Mutations in an antibody Fv modelled against Cas2

The target is the bacterial CRISPR-associated endoribonuclease Cas2: MAADERLYFVAYDISSPKRWRRVFKTMHGYGEHVQLSVFQCRLSRMRYVELVTLLDDLINHKEDHIVLVDVGLADHVEPKVESLGKHIYTPVKREPVIV

The starting Fv, with its heavy and light chains each numbered sequentially, is: VH: EVQLQESGPSLVKPSQTLSLTCSVTGDSFTRIQVSWIRKFPGNKLEYMGYIVSFDLTVYHPSLKSRISITRDTSKNQYYLQLNSVTTEDTATYYCARGLGEYWGQGTSVTVSS VL: DIVLTQSPATLSVTPGDSVSLSCRASQSVSFNLHWYQQKSHESPRLLIKYVDELESGIPSRFSGSGSGTDFTLSINSVETEDFGMYFCQQRYSLNFTFGGGTKLEIK

This is the structural model for those sequences.
């Protein structure tokens, strides 16, 4: 079992279109987008370190902002996610938990 | 302006521990990635390892059993410890920030009896 | 580990010549390929990041190209200040690696 994988929500605010596209491409290697600048990611410790390292390389630390929210052990947590507007939330490879 | 400066001994005996300090000044971002790189005689560069946010570390596989990278965020200092050195560890040691936008001047370390 | 093979190992040129330096990766590194210069008695300097983006302060005679596994650093009209070592680096896999370097020297 992947009992040590954790669920993350990653949101980013990138001021440069070129850097934004690089971040977006990178995030698709690690998770599924919820919105254009918000991803949900199921990550092992190694993959988390990889992602943080890649994002740290990509951003302008003075202008850009990334928030990584550790929700908890992916197989044990059931985050409540509500969605309004044109997109319906679809969890990565498992059923979402609505509280 | 951001500046990095390596400090430590220039001569270390075989089997001892090499300890180096990287001091970072002119930067208010105390949790940005810092890397240790060394240059061997013959102009070969080796990426030794790095420390990123939340004190996550990654080390070169050949060094993993004897390297430690740590930091003190209150002093904005980063530390390299390399145990059980041999003459093959003779090199110029650099610290660098991020992608290498900023490098220290380097410190030459000779491992010799 | 991802191996980066740089060629040629040494390139002897006359100032004013245009040159291309090769870096080949043993597997794809996407766009995470960077170029550094190191002159004698100096620290390395970042030249190009993400294949083709010049770092601030780097002369426009330097350019980069390529993708995936094959990358090129080009210098149009080499100047005397350009002689030294050139390294590519991949930062795609956690074990970041440098190429073996190309020495650019005066003929």
């Amino acid at each position: 079992m992947a009992a040590d994988e954790r669920l993350y929500f990653v949101a980013y605010d990138i001021s440069s279109p070129k850097r934004w596209r690089r971040v977006f491409k990178t995030m698709h290697g690690y998770g599924e987008h919820v919105q254009l600048s918000v991803f949900q990611c199921r990550l092992s410790r190694m993959r988390y370190v990889e992602l943080v390292t890649l994002l740290d390389d990509l951003i302008n630390h003075k202008e850009d902002h990334i928030v990584l929210v550790d929700v908890g052990l992916a197989d044990h947590v059931e985050p409540k996610v509500e969605s309004l507007g044109k997109h319906i939330y679809t969890p990565v490879k498992r059923e979402p938990v609505i509280v | 302006e951001v500046q990095l400066q390596e400090s430590g001994p220039s001569l270390v005996k075989p089997s001892q521990t090499l300890s180096l300090t990287c001091s970072v000044t002119g930067d208010s971002f105390t949790r940005i990635q810092v890397s240790w790189i060394r240059k061997f005689p013959g102009n070969k560069l080796e990426y030794m390892g790095y420390i990123v946010s939340f004190d996550l570390t990654v080390y070169h596989p050949s060094l993993k059993s004897r390297i430690s990278i740590t930091r003190d965020t209150s002093k904005n200092q980063y530390y390299l410890q390399l145990n059980s050195v041999t003459t093959e560890d003779t090199a110029t040691y650099y610290c660098a920030r991020g992608l290498g936008e900023y490098w220290g001047q380097g410190t030459s370390v000779t491992v010799s009896s | 580990d991802i191996v980066l093979t740089q060629s040629p190992a040494t390139l002897s040129v006359t100032p004013g010549d245009s040159v291309s330096l090769s870096c080949r990766a043993s597997q794809s590194v996407s766009f995470n390929l960077h170029w550094y210069q190191q002159k004698s008695h100096e620290s390395p300097r970042l030249l190009i990041k993400y294949v083709d983006e010049l770092e601030s302060g780097i002369p426009s005679r330097f350019s980069g190209s390529g993708s995936g596994t094959d990358f090129t650093l080009s210098i149009n009209s080499v100047e005397t200040e350009d002689f030294g070592m050139y390294f590519c680096q991949q930062r795609y896999s956690l074990n970041f690696t440098f190429g073996g370097g190309t020495k650019l020297e005066i003929k």

All structures and outcomes here are computed predictions, and none has been tested by experiment.

The first candidate carries light Phe96Tyr, in CDR-L3, where the phenylalanine packs against target Thr53. The mutation is expected to hurt badly. Tyrosine only grazes Thr53, and new contacts with target Arg22 elsewhere do not compensate. The site probably has little room for a hydroxyl on the ring.

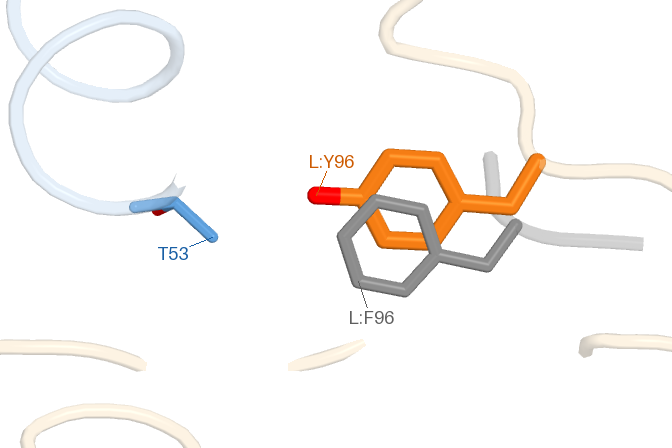
Light Phe96Tyr beside target Thr53, with the old side chain gray, the new one orange and target residues blue. Only one of the repeated predictions is pictured each time, with dashes for its possible hydrogen bonds; the description keeps to bonds found in a majority of the models.

Light Glu53Trp replaces a CDR-L2 glutamate that forms a salt bridge with target Arg22. Little change is expected against the running best, still the starting design. The pose shifts, and tryptophan lies against target Lys18, Arg22 and Leu58, so packing may make up for the lost charge pair.

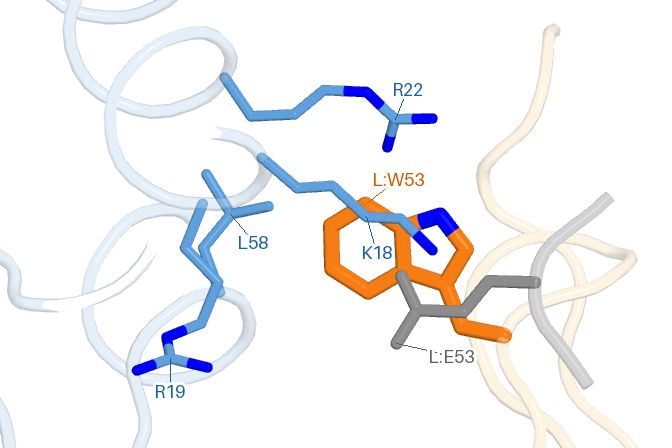
Light Glu53Trp with target Lys18, Arg19, Arg22 and Leu58.

The next candidate pairs heavy Ser53Arg, at a CDR-H2 serine that brushes target Val52, with light Phe31Gln, at a CDR-L1 ring resting on target Arg22, Lys25 and Leu58. Together they are expected to hurt. Arginine finds no stable partner, and glutamine keeps only a faint contact with Arg22. Lost packing is a plausible cause, though either mutation could be responsible.

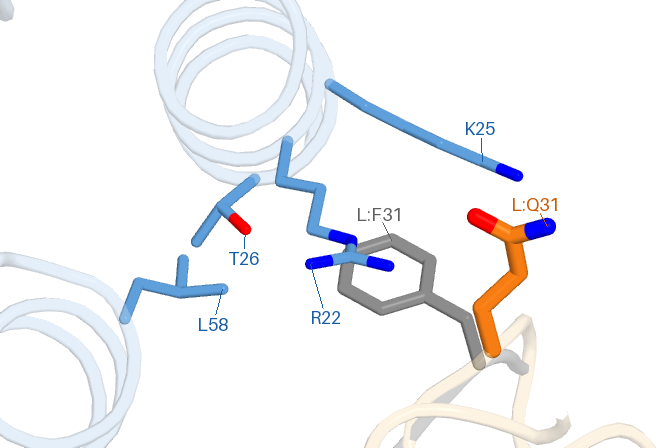
Light Phe31Gln with target Arg22, Lys25, Thr26 and Leu58.

Heavy Leu56Ala shortens a CDR-H2 side chain that packs against target Tyr48 and Val49. The predicted effect is negligible. Alanine still reaches Val49, which suggests that the Tyr48 contact contributes little.

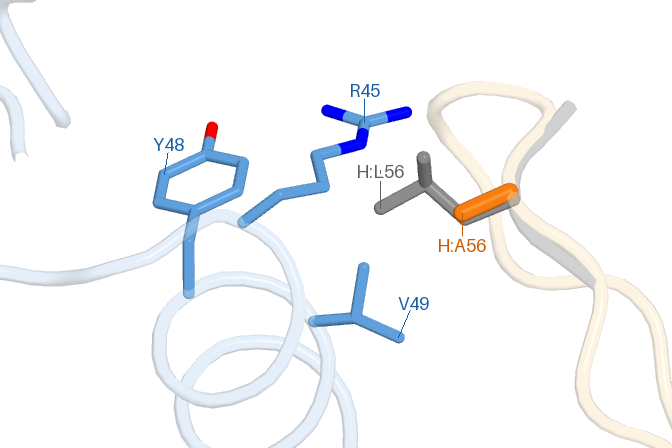
Heavy Leu56Ala with target Arg45, Tyr48 and Val49.

In CDR-L3, light Tyr92Arg replaces a ring in marginal contact with target Leu54. This is expected to help, and the candidate becomes the running best. Arginine hydrogen-bonds to target Tyr30, its long, flexible side chain apparently reaching a polar partner that the ring did not engage.

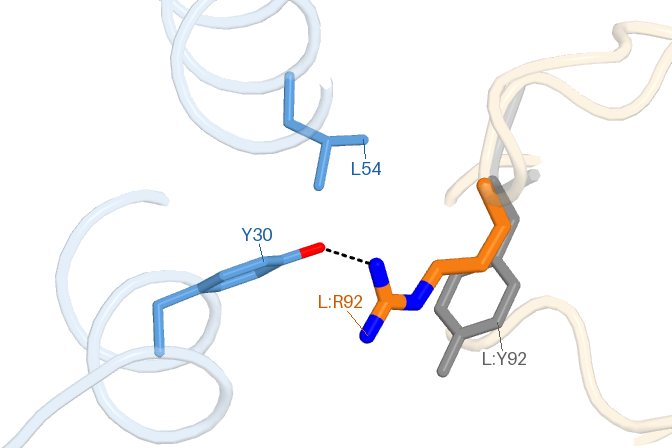
Light Tyr92Arg with target Tyr30 and Leu54.

Light Phe31Gly and light Arg92Asp together alter the ring on target Arg22, Lys25 and Leu58 and the arginine bonded to target Tyr30. The pair is expected to hurt. Neither replacement holds a steady contact, and light Phe96 loses its packing on target Thr53. Both side chains are probably too short, although their effects cannot be separated.

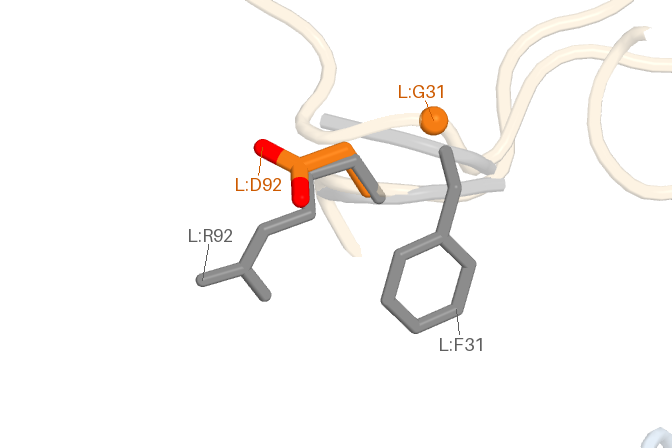
Light Phe31Gly and Arg92Asp, with the old binder laid onto the new pose and no target residue near enough to draw.

Another candidate combines heavy Tyr50His, at a CDR-H2 ring packed on target Thr53, with light Phe31Met, on the target's Arg22, Lys25 and Leu58 patch. Predicted binding stays about level. Histidine preserves the Thr53 packing and adds a hydrogen bond to it, while methionine packs only on Arg22. Gains here and elsewhere may offset that smaller footprint.

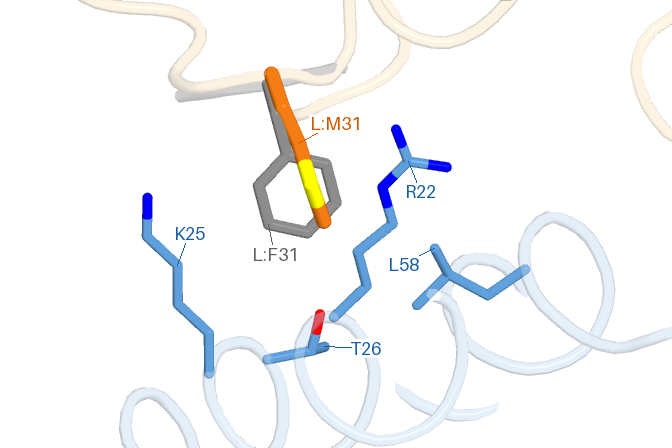
Light Phe31Met with target Arg22, Lys25, Thr26 and Leu58.

Heavy Arg31Phe changes a CDR-H1 residue that lightly touches target Asp56. It is expected to hurt. The ring makes no lasting contact, and the loss of a positive charge near an acidic part of the target may be the cause.

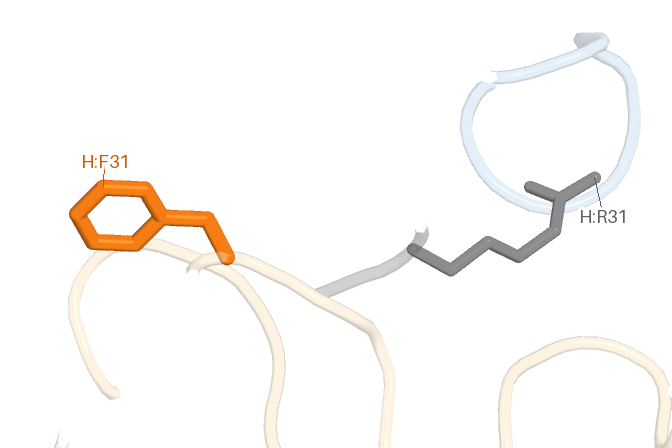
Heavy Arg31Phe, with the old binder laid onto the new pose and no target residue near enough to draw.

Heavy Phe29Asp, at a CDR-H1 ring against target Lys62, comes with light Phe31Tyr, at the ring on target Arg22, Lys25 and Leu58. The combination is expected to make little difference. Aspartate just brushes target His61, while tyrosine packs on Arg22 and Lys25 and hydrogen-bonds to target Thr26 and the Arg22 backbone. A loss on one chain may balance a gain on the other.

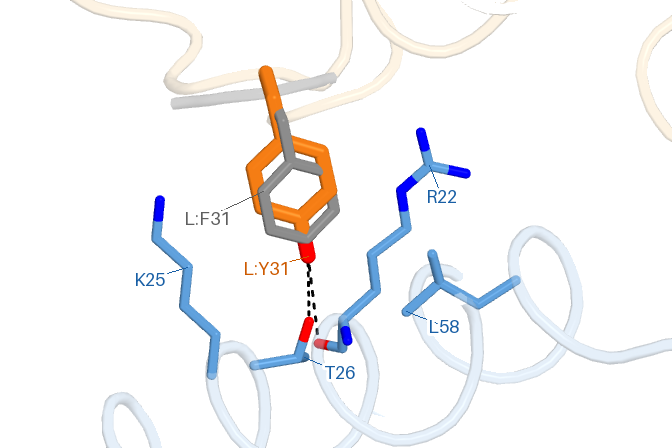
Light Phe31Tyr with target Arg22, Lys25, Thr26 and Leu58.

Heavy Arg31Tyr returns to the arginine near target Asp56. This mutation is expected to hurt. Tyrosine packs on target His61, but heavy Leu99 loses contact with target Asp57. Since both aromatic replacements fare worse, arginine's charge or flexibility seems to matter more than its sparse contacts suggest.

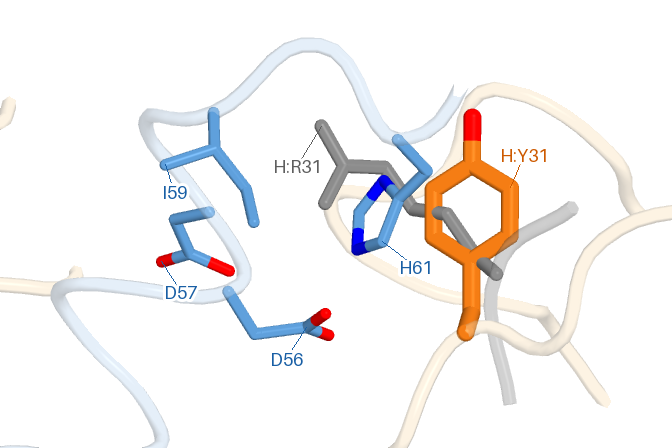
Heavy Arg31Tyr with target Asp56, Asp57, Ile59 and His61.

Light Leu94Phe enlarges a CDR-L3 side chain lying on target Val49 and Glu50. No appreciable change is expected. The ring keeps both contacts and also reaches target Met46, so either hydrophobic residue appears adequate.

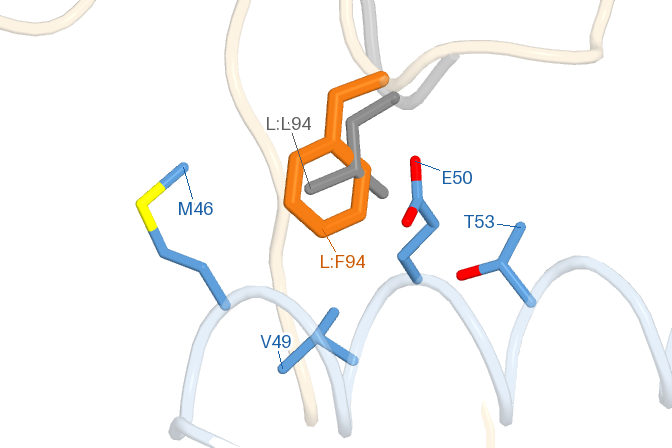
Light Leu94Phe with target Met46, Val49, Glu50 and Thr53.

Light Tyr50Asn replaces a CDR-L2 ring that packs on target Arg22 and Leu58 and hydrogen-bonds to the backbone of target Asp57 and Leu58. The prediction is roughly neutral. Asparagine keeps the Asp57 bond and bonds to Arg22 through its own backbone. These polar links may cover for the ring, but with several other contacts rearranged the explanation is uncertain.

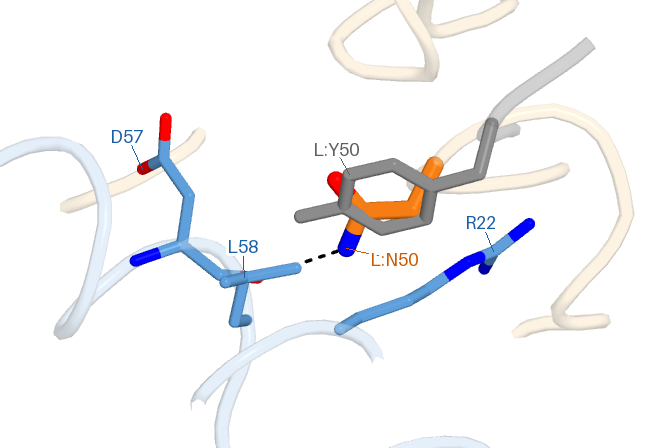
Light Tyr50Asn with target Arg22, Asp57 and Leu58.

Heavy Val58Thr places a hydroxyl on a CDR-H2 residue that skims target Val49. It is expected neither to help nor to hurt. Threonine, similar in shape, touches Val49 just as lightly, as would suit a peripheral position.

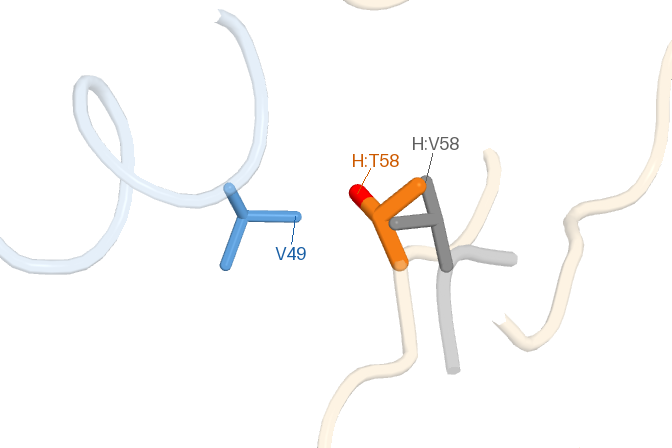
Heavy Val58Thr with target Val49.

In CDR-H3, heavy Leu99Tyr changes a residue packed against target Asp57. The candidate is predicted to bind about as well as the running best. Tyrosine spreads across target Thr53, Asp56 and Asp57 and hydrogen-bonds to Asp56. The contacts do not explain why this brings no benefit.

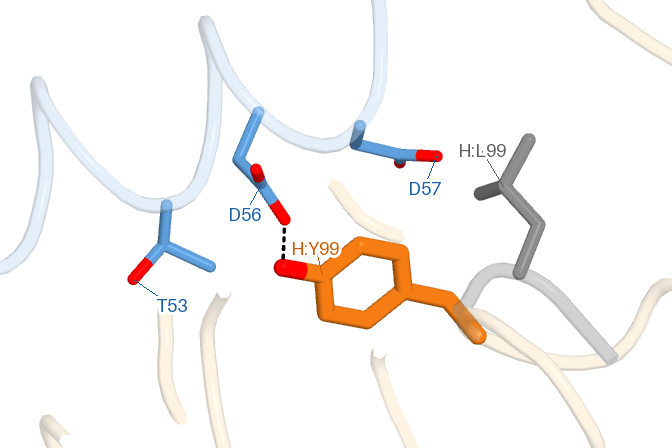
Heavy Leu99Tyr with target Thr53, Asp56 and Asp57.

Light Tyr50Lys, at the ring touching target Arg22, Asp57 and Leu58, is combined with light Arg92Ser, at the partner of target Tyr30. These mutations are expected to hurt. Lysine retains contacts with all three residues, but serine merely grazes target Glu50 and Leu54, and the heavy chain loses contacts with target Thr53 and Asp57. The missing Tyr30 bond may contribute, as may a positive charge placed near Arg22.

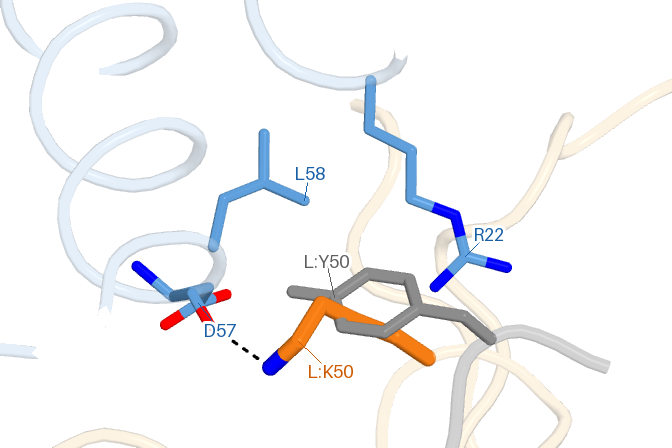
Light Tyr50Lys with target Arg22, Asp57 and Leu58.

Light Glu53Arg reverses the charge of the residue paired with target Arg22. The reversal is expected to hurt. Two arginines now sit close together, the pose shifts, and light Phe31 loses its packing on Arg22. Because tryptophan is tolerated here, repulsion is a likelier cause than the loss of the salt bridge alone.

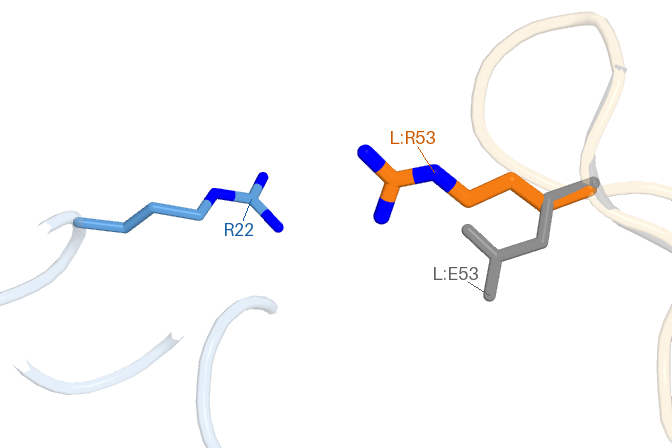
Light Glu53Arg near target Arg22, with the old binder laid onto the new pose.

Heavy Ile32Asn, at a CDR-H1 position with no steady target contact, accompanies light Asn32Phe, at a CDR-L1 position that scarcely reaches target Leu54. The pair is expected to help and is carried forward. Asparagine packs against target His61 and hydrogen-bonds to it, while phenylalanine covers target Thr26, Leu54 and Leu58. Heavy Thr30 also gains contacts with target Asn60 and His61, and heavy Phe54 with target Leu68. Each new side chain seems to match its surroundings, one polar and one largely hydrophobic, but neither can be credited alone.

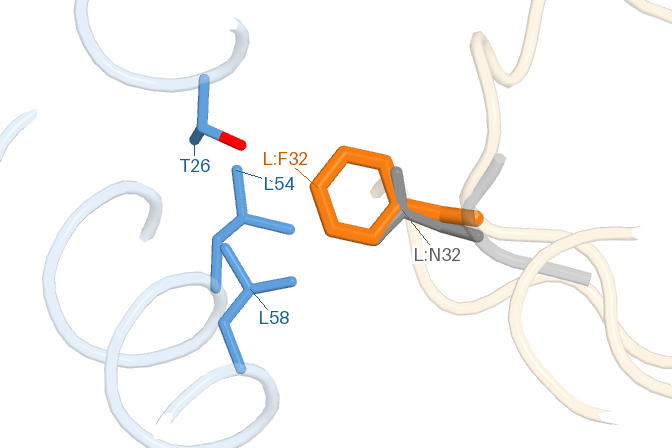
Light Asn32Phe with target Thr26, Leu54 and Leu58.

This candidate is the best overall, with a confidently modelled interface and predicted binding far better than at the start. It carries light Tyr92Arg, heavy Ile32Asn and light Asn32Phe: VH: EVQLQESGPSLVKPSQTLSLTCSVTGDSFTRNQVSWIRKFPGNKLEYMGYIVSFDLTVYHPSLKSRISITRDTSKNQYYLQLNSVTTEDTATYYCARGLGEYWGQGTSVTVSS VL: DIVLTQSPATLSVTPGDSVSLSCRASQSVSFFLHWYQQKSHESPRLLIKYVDELESGIPSRFSGSGSGTDFTLSINSVETEDFGMYFCQQRRSLNFTFGGGTKLEIK

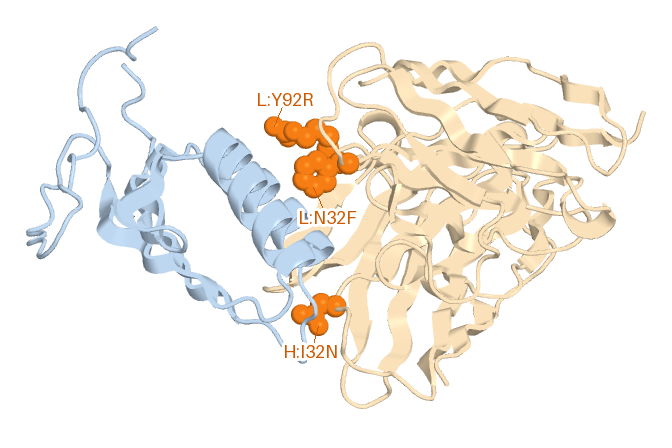
The final complex, with the target pale blue, the binder pale orange and the side chains that differ from the start as orange spheres.

Against Cas2, the predictions favor hydrophobic cover of the target's helices, supported by well-placed polar groups. Light Phe96 suits target Thr53, light Phe32 covers target Thr26, Leu54 and Leu58, and a bulky residue at light 31, whether phenylalanine, tyrosine or methionine, lies against target Arg22. Arginine suits light 92, which in the final model bonds to target Tyr30 and pairs with target Glu50 despite the nearby positive charge of target Arg47. Light Arg91 and heavy Gln33 engage target Asp57, heavy Arg31 bonds to the backbone of target Asp57 and Ile59, and heavy Asn32 offers a small polar partner to target His61.

Heavy 56, 58 and 99 and light 50 and 94 each tolerate a substitution without predicted gain. The predictions argue most strongly against tyrosine at light 96, and also against a positive charge at light 53 and aromatic rings at heavy 31. Less certainly, since they appear only in pairs of mutations, glycine or glutamine at light 31 and short side chains at light 92 are also disfavored.